# Nanobody mutations against a ClbS/DfsB family protein

The target is a ClbS/DfsB family four-helix bundle protein from Chloroflexota, possibly a single domain of it. The site is a largely helical surface where acidic and hydrophobic side chains intermingle.

Target sequence: MDVIIFAREWSQPEANVRISAMSSVEQLLAELDGAREQLLVVIEMLPDEALIQPGAIGDWSIADVLVNLTVWESELVTALMQIEKGKRPTRLLAALAEAEAYNQARYEENQERELDRIFDDLIKVRLELEEWLETLNDRDLTDGQRYKWLNGRPLAHLIRQVTIENERRYLPAITHFAQQWQATQDEMEQGDVIPLATISILNTGE

Starting nanobody: QVQLQESGGGLVQPGGSLRLSCAASGTYFSVNSMGWYRQAPGKERELVASITKYGSTNYAESVEGRFTISRDNVKNTLYLQMNSLKPEDTAMYYCRDRTRRSWGQGTQVTVSS

Predicted structure:
Amino acid sequence: MDVIIFAREWSQPEANVRISAMSSVEQLLAELDGAREQLLVVIEMLPDEALIQPGAIGDWSIADVLVNLTVWESELVTALMQIEKGKRPTRLLAALAEAEAYNQARYEENQERELDRIFDDLIKVRLELEEWLETLNDRDLTDGQRYKWLNGRPLAHLIRQVTIENERRYLPAITHFAQQWQATQDEMEQGDVIPLATISILNTGE
Amino acid sequence: QVQLQESGGGLVQPGGSLRLSCAASGTYFSVNSMGWYRQAPGKERELVASITKYGSTNYAESVEGRFTISRDNVKNTLYLQMNSLKPEDTAMYYCRDRTRRSWGQGTQVTVSS
């Protein structure tokens, strides 16, 4: 079964009340905002210790997911800079061709990063990405013939793949982990003590 | 040091109105999701309203239609217009930068006849 199926629902017209007046750039920015909001809602009430606990997705913590989102958005910023100069974004394309190896390498490189730094970088890279996106016009984003190296795909499709679809792929597992964490905390407040590792995602990901 | 500062709380009669403000320091306000939360004595803190960077809003069922969240990205200020206030709205109200996960100090709203 293809995880991409869930990502195809990333854009919802109801979330964009000004559909008829919005440029394709404004629509894309609103979609980025919506995907990020879904993530924030899920982690909102979790304490920082839950965010750094391994096991939300395989061996990864939620913090590791935030790093993953950051590094891919950073690759996209670099790609947009190259595109603005009329160059093929070879670095991003190489990373996409070997995405699992890329993800593992960035995960290993970032194990010592503190949570405050992770959030700071996530915010800063998103700001830079949005600034670059605002330099694009509708043709840049939607014309599938604009960039030969996309083989008929519009640039907006690549941007959604790297950002919105990537972010939404993690949401089911993070949601499950957050629910398990909350259930453990509720039982501890009632005097029942159950180690988090016993009811973690690992118990469900066998 | 202080990044979020609430104001506008106070004592009001049932049916009255208040407007809360949250002044944010720093450059991240305009790109972050913001929210108002409240906590009554002995109760858990709950989300009242949220607003995204691009203005999409969400409201708790108990306040929908009575409260309006808004933001001014030029002044880096978050607002909560509270109309038709009820005694059940009595709580400490907190501003939150939901993206950075930071809280303001709170402002007290008391609805009493």

Residues are numbered sequentially along each chain, not by an antibody scheme. All structures are predicted, and every outcome rests on those predictions rather than on measurement.

Initially, nanobody CDR1 lies against target I123, K124 and L127, while CDR2 meets target L29, D33, E37 and E130. The CDR3 arginines form salt bridges with target E37, E44, D48 and D120. Each mutant is made from, and compared with, the best design so far, called the incumbent.

## V31G, K53H and T99Y

Computed binding goes up, and this mutant becomes the incumbent. In CDR3, T99 touched only target I123, whereas Y99 lies against L40, L122 and I123 and hydrogen-bonds to R36. A ring with a polar tip plausibly suits this hydrophobic patch bordered by a charge. CDR2's H53 trades a salt bridge with target E130 for a hydrogen bond and contacts L127, which CDR1's G31 now only grazes. The nanobody also repositions, and no mutation can be credited alone.

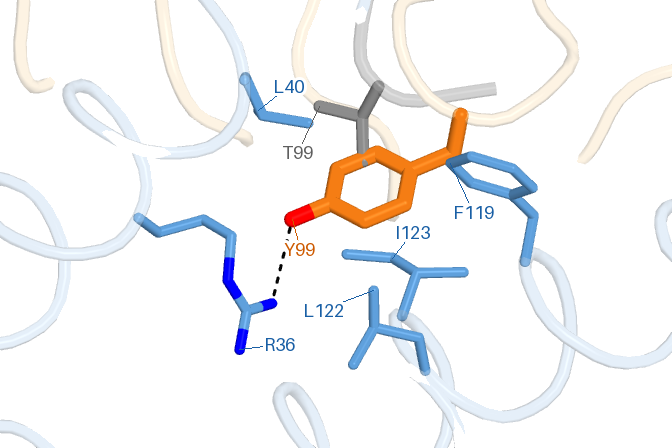
T99Y beside target R36, L40, F119, L122 and I123, with the old side chain gray, the new one orange and target residues blue. Each close-up shows one of several predicted models, with close polar atoms joined by dashes; the text goes by what most predictions agree on, which may be fewer bonds.

## Y54K and R96Y

The modelled interface is essentially unchanged, so the incumbent stays. In CDR2, K54 replaces tyrosine's contact with target E130 by a salt bridge to E134. In CDR3, Y96 keeps arginine's hydrogen bond to the target E44 backbone and adds packing there. Gains and losses may cancel as the nanobody resettles.

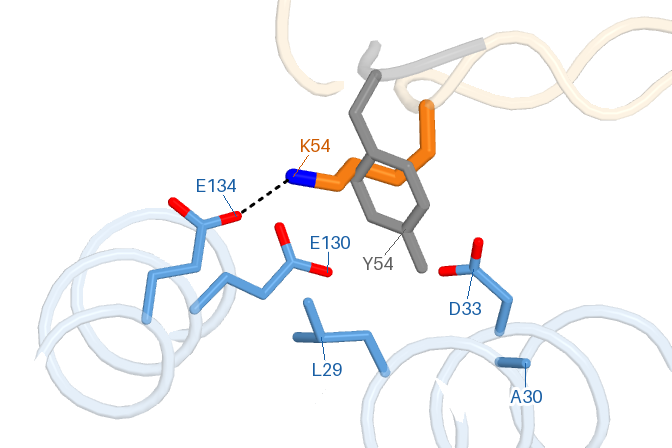
Y54K with target L29, A30, D33, E130 and E134.

## Y99G and R101G

Computed binding drops sharply, and no reliable binding mode emerges. Glycine can replace neither Y99's contacts nor those of CDR3's R101, which bridged to target D48, hydrogen-bonded to the L46 backbone and lay against L51 and F119. Added loop flexibility may compound the loss.

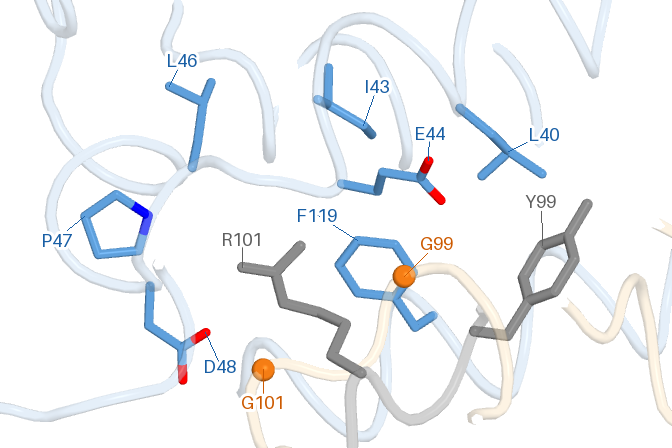
Y99G and R101G overlaid on the incumbent's pose, with target L40, I43, E44, L46, P47, D48 and F119.

## Y54D and Y99Q

This mutant scores far below the incumbent. Nanobody D54 places a negative charge near target D33, probably causing repulsion. Q99 still touches target L40 and I123 but loses R36 and L122. Either change could explain the decline.

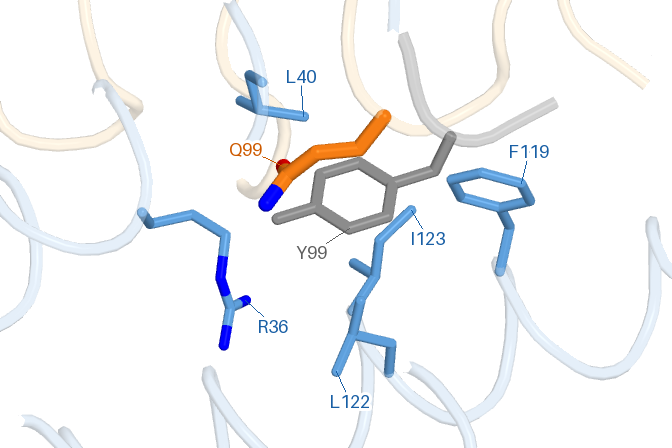
Y99Q with target R36, L40, F119, L122 and I123.

## G31V and N58T

The modelled interface deteriorates. Nanobody V31 restores packing against target L127, and CDR2's T58 touches target E37 as asparagine did. The nanobody moves, but the contacts do not explain the loss.

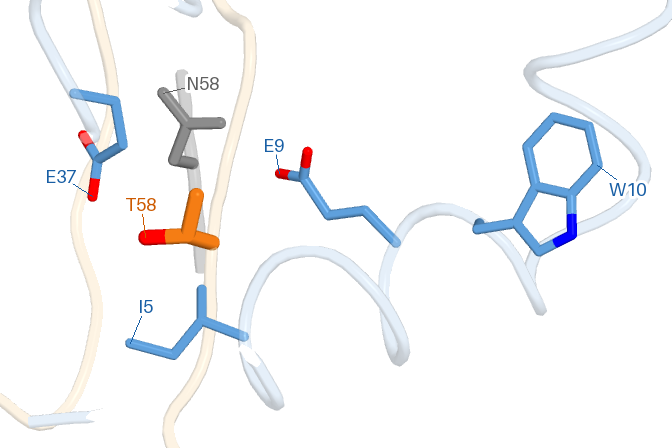
N58T with target I5, E9, W10 and E37.

## G31M and R100W

Computed binding goes down. CDR3's R100 formed a salt bridge with target D120, whereas tryptophan finds no lasting contact, suggesting that this acidic spot prefers a positive charge. Nanobody M31 merely brushes target L127, and R96 loses its bond to the target E44 backbone.

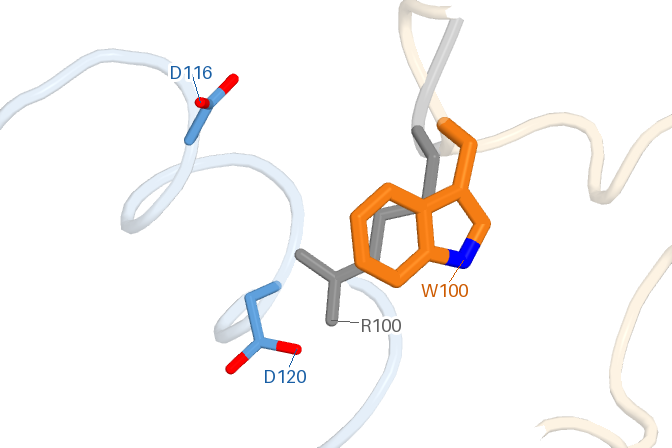
R100W with target D116 and D120.

## Y28F and S56R

The pair scores above the incumbent and replaces it. CDR2's S56 scarcely reached target D33. The longer, positive arginine forms a salt bridge with it, rests against A30 and hydrogen-bonds to the E26 backbone. CDR1's Y28 had lost steady contact, and F28 only grazes target L127, so R56 is the likelier contributor, though it is not tested alone.

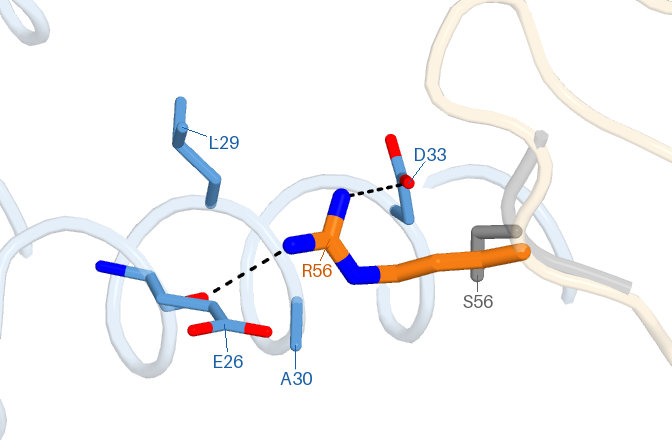
S56R with target E26, L29, A30 and D33.

## Y54N, R56W and R101M

The modelled interface deteriorates severely. Nanobody W56 reaches target W10 and M22 but gives up the D33 salt bridge, and M101 keeps none of arginine's contacts with target L46, D48 and F119. Nanobody N54 hydrogen-bonds to target D33 and E130 while losing L29 and E134. Removing positive charges from an acidic site may outweigh the new contacts.

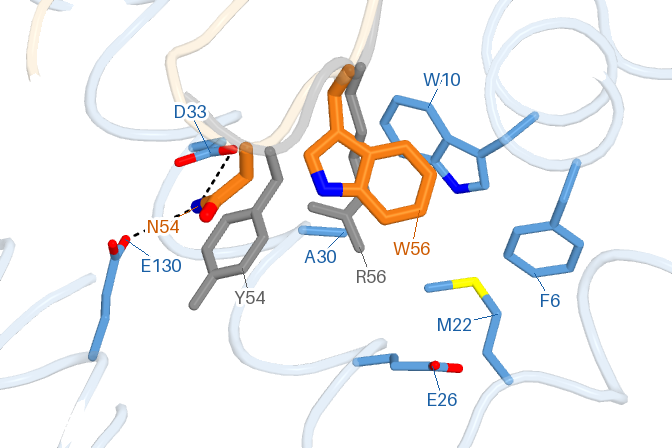
R56W and Y54N with target F6, W10, M22, E26, A30, D33 and E130, the old binder laid onto the new pose.

## G31W and N58K

This mutant scores below the incumbent. Nanobody W31 finds no stable partner, and K58 touches target E37 without forming a salt bridge. Elsewhere in CDR2, S50 loses its hydrogen bond to target E37, and R56 its bond to the E26 backbone. The larger side chains may disturb their neighbours.

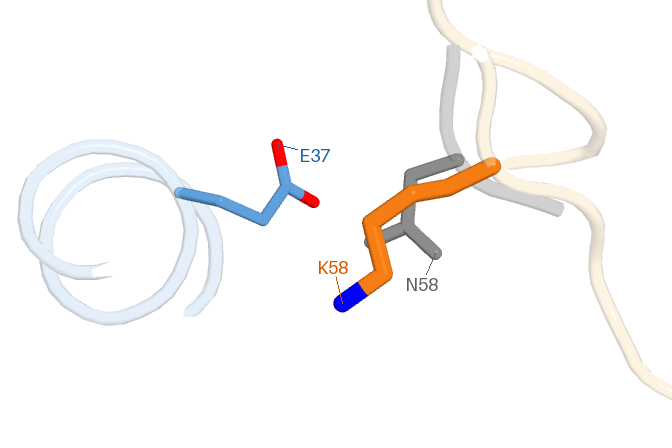
N58K beside target E37.

## R56L and Y99N

Computed binding falls steeply. Nanobody L56 stays against target A30 and D33 but cannot make arginine's polar bonds. N99 retains only target I123, probably because it is too short and polar to cover the patch as tyrosine did.

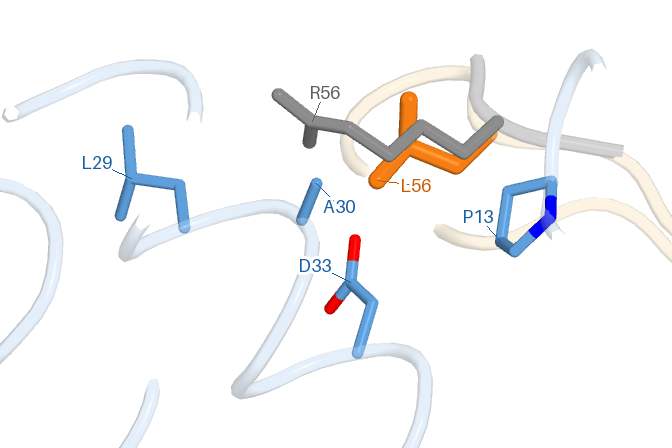
R56L with target P13, L29, A30 and D33, the old binder laid onto the new pose.

## S50H and Y99R

The mutant scores far below the incumbent, with no dependable placement on the target. Histidine may crowd the spot where CDR2's small S50 hydrogen-bonded to target E37. Arginine at 99 would bring positive charge to the hydrophobic patch beside target R36, a likely mismatch despite the acidic surroundings.

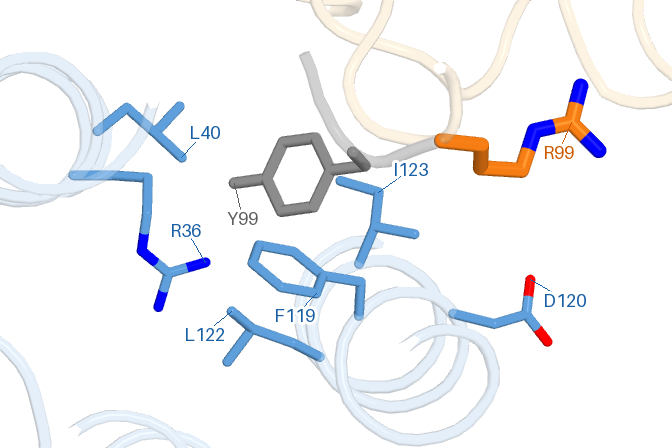
Y99R overlaid on the incumbent's pose, with target R36, L40, F119, D120, L122 and I123.

## G31Q, R98Q and Y99M

Computed binding goes down heavily, and the complex cannot be modelled with confidence. Neutral Q98 cannot reproduce the salt bridges from CDR3 to target E37 and E44. M99 is hydrophobic but lacks tyrosine's ring and hydroxyl. The effect of Q31, replacing a glycine that hardly met the target, is unclear.

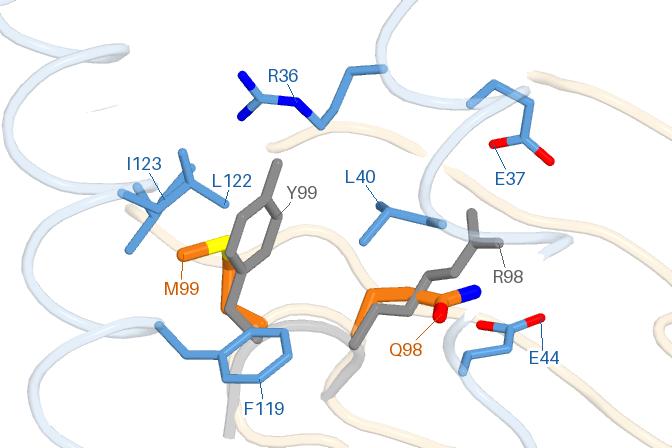
Y99M and R98Q overlaid on the incumbent's pose, with target R36, E37, L40, E44, F119, L122 and I123.

## F28I and R56K

The modelled interface improves, making this the new incumbent. Where F28 skimmed target L127, I28 nestles against D120, I123 and K124. Nanobody K56 loses arginine's bonds and only brushes target D33, so that salt bridge appears dispensable here. As the nanobody adjusts, Y99 gains target F119, H53 hydrogen-bonds to E130 and R100 to the D116 backbone. The gain may reflect I28, the altered seating, or both.

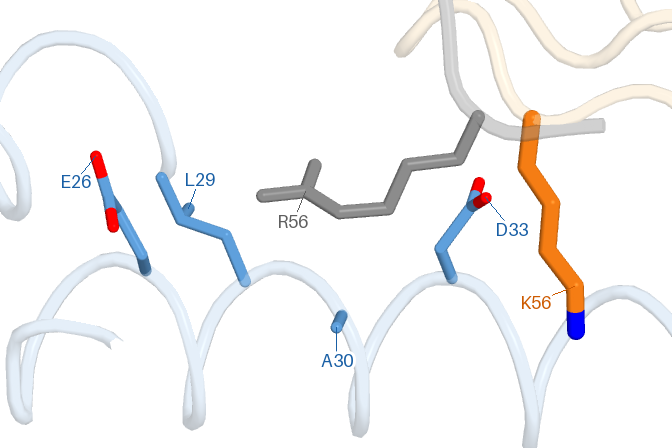
R56K with target E26, L29, A30 and D33.

## H53W and Y99N

Computed binding plunges, leaving no credible docked arrangement. Bulky tryptophan may not fit where H53 hydrogen-bonded to target E130. Asparagine at 99 again removes the ring, which now spans target R36, L40, F119, L122 and I123.

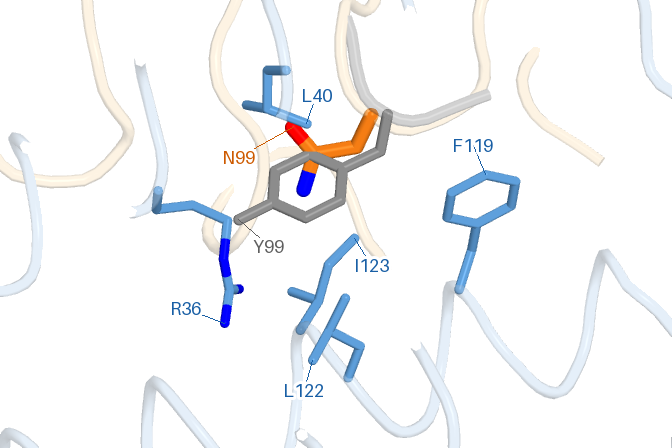
Y99N overlaid on the incumbent's pose, with target R36, L40, F119, L122 and I123.

## H53K and Y99T

Restoring these starting residues makes the modelled interface deteriorate greatly. Nanobody K53 regains the salt bridge to target E130, but T99 touches only I123, and I28 loses its contacts with target D120, I123 and K124. The recovered charge pair apparently cannot offset the lost packing.

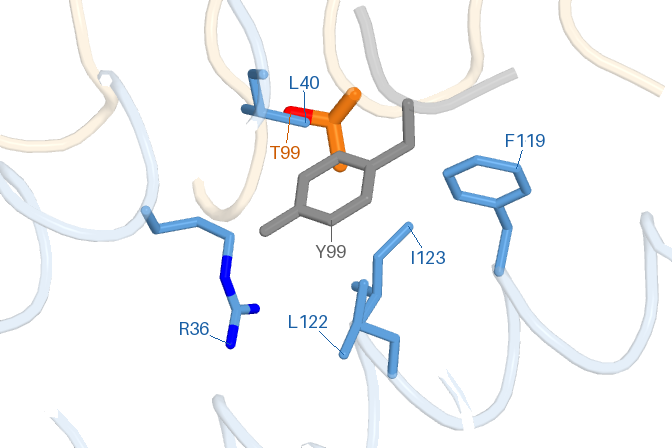
Y99T with target R36, L40, F119, L122 and I123.

## The final design

The best design overall is the F28I and R56K mutant, which carries Y28I, V31G, K53H, S56K and T99Y relative to the start. It scores far above the starting nanobody, and its interface is predicted with confidence.

Final nanobody: QVQLQESGGGLVQPGGSLRLSCAASGTIFSGNSMGWYRQAPGKERELVASITHYGKTNYAESVEGRFTISRDNVKNTLYLQMNSLKPEDTAMYYCRDRYRRSWGQGTQVTVSS

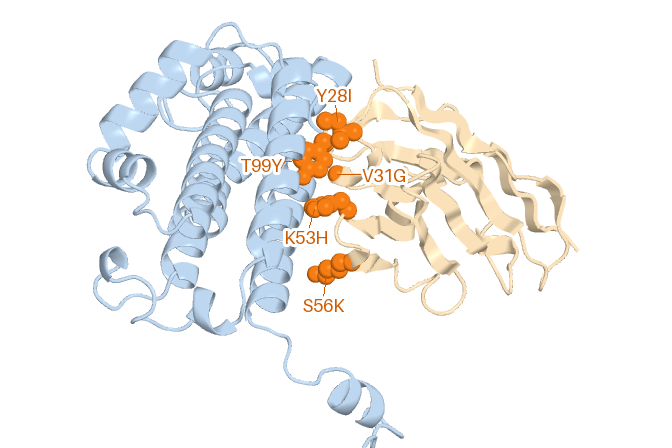
The final complex, with the target pale blue, the nanobody pale orange and side chains that differ from the start as orange spheres.

## What the target wants

The predictions favor tyrosine at nanobody position 99, covering target L40, F119, L122 and I123 and hydrogen-bonding to R36. Every mutant that replaces it scores far lower, although each carries another mutation too.

Around it, they favor arginines that meet the target's acids: R98 with E37 and E44, R100 with D116 and D120, and R101 with D48. Nanobody R96 and framework Y37 also engage target E44, though tyrosine at 96 is tolerated alongside Y54K.

In CDR2, the favored design has T52 hydrogen-bonding to target D33, H53 to E130, and Y54 resting against L29, A30 and D33. Both improving changes at nanobody position 56 place a basic residue there, but a salt bridge is not required. In CDR1, the predictions favor isoleucine at 28, against target I123 and K124, and glycine at 31.

Judging from combined mutations, the changes to avoid are larger side chains at nanobody position 31, an acid at 54, hydrophobic residues at 56, neutral replacements for R98, R100 or R101, and above all the loss of Y99.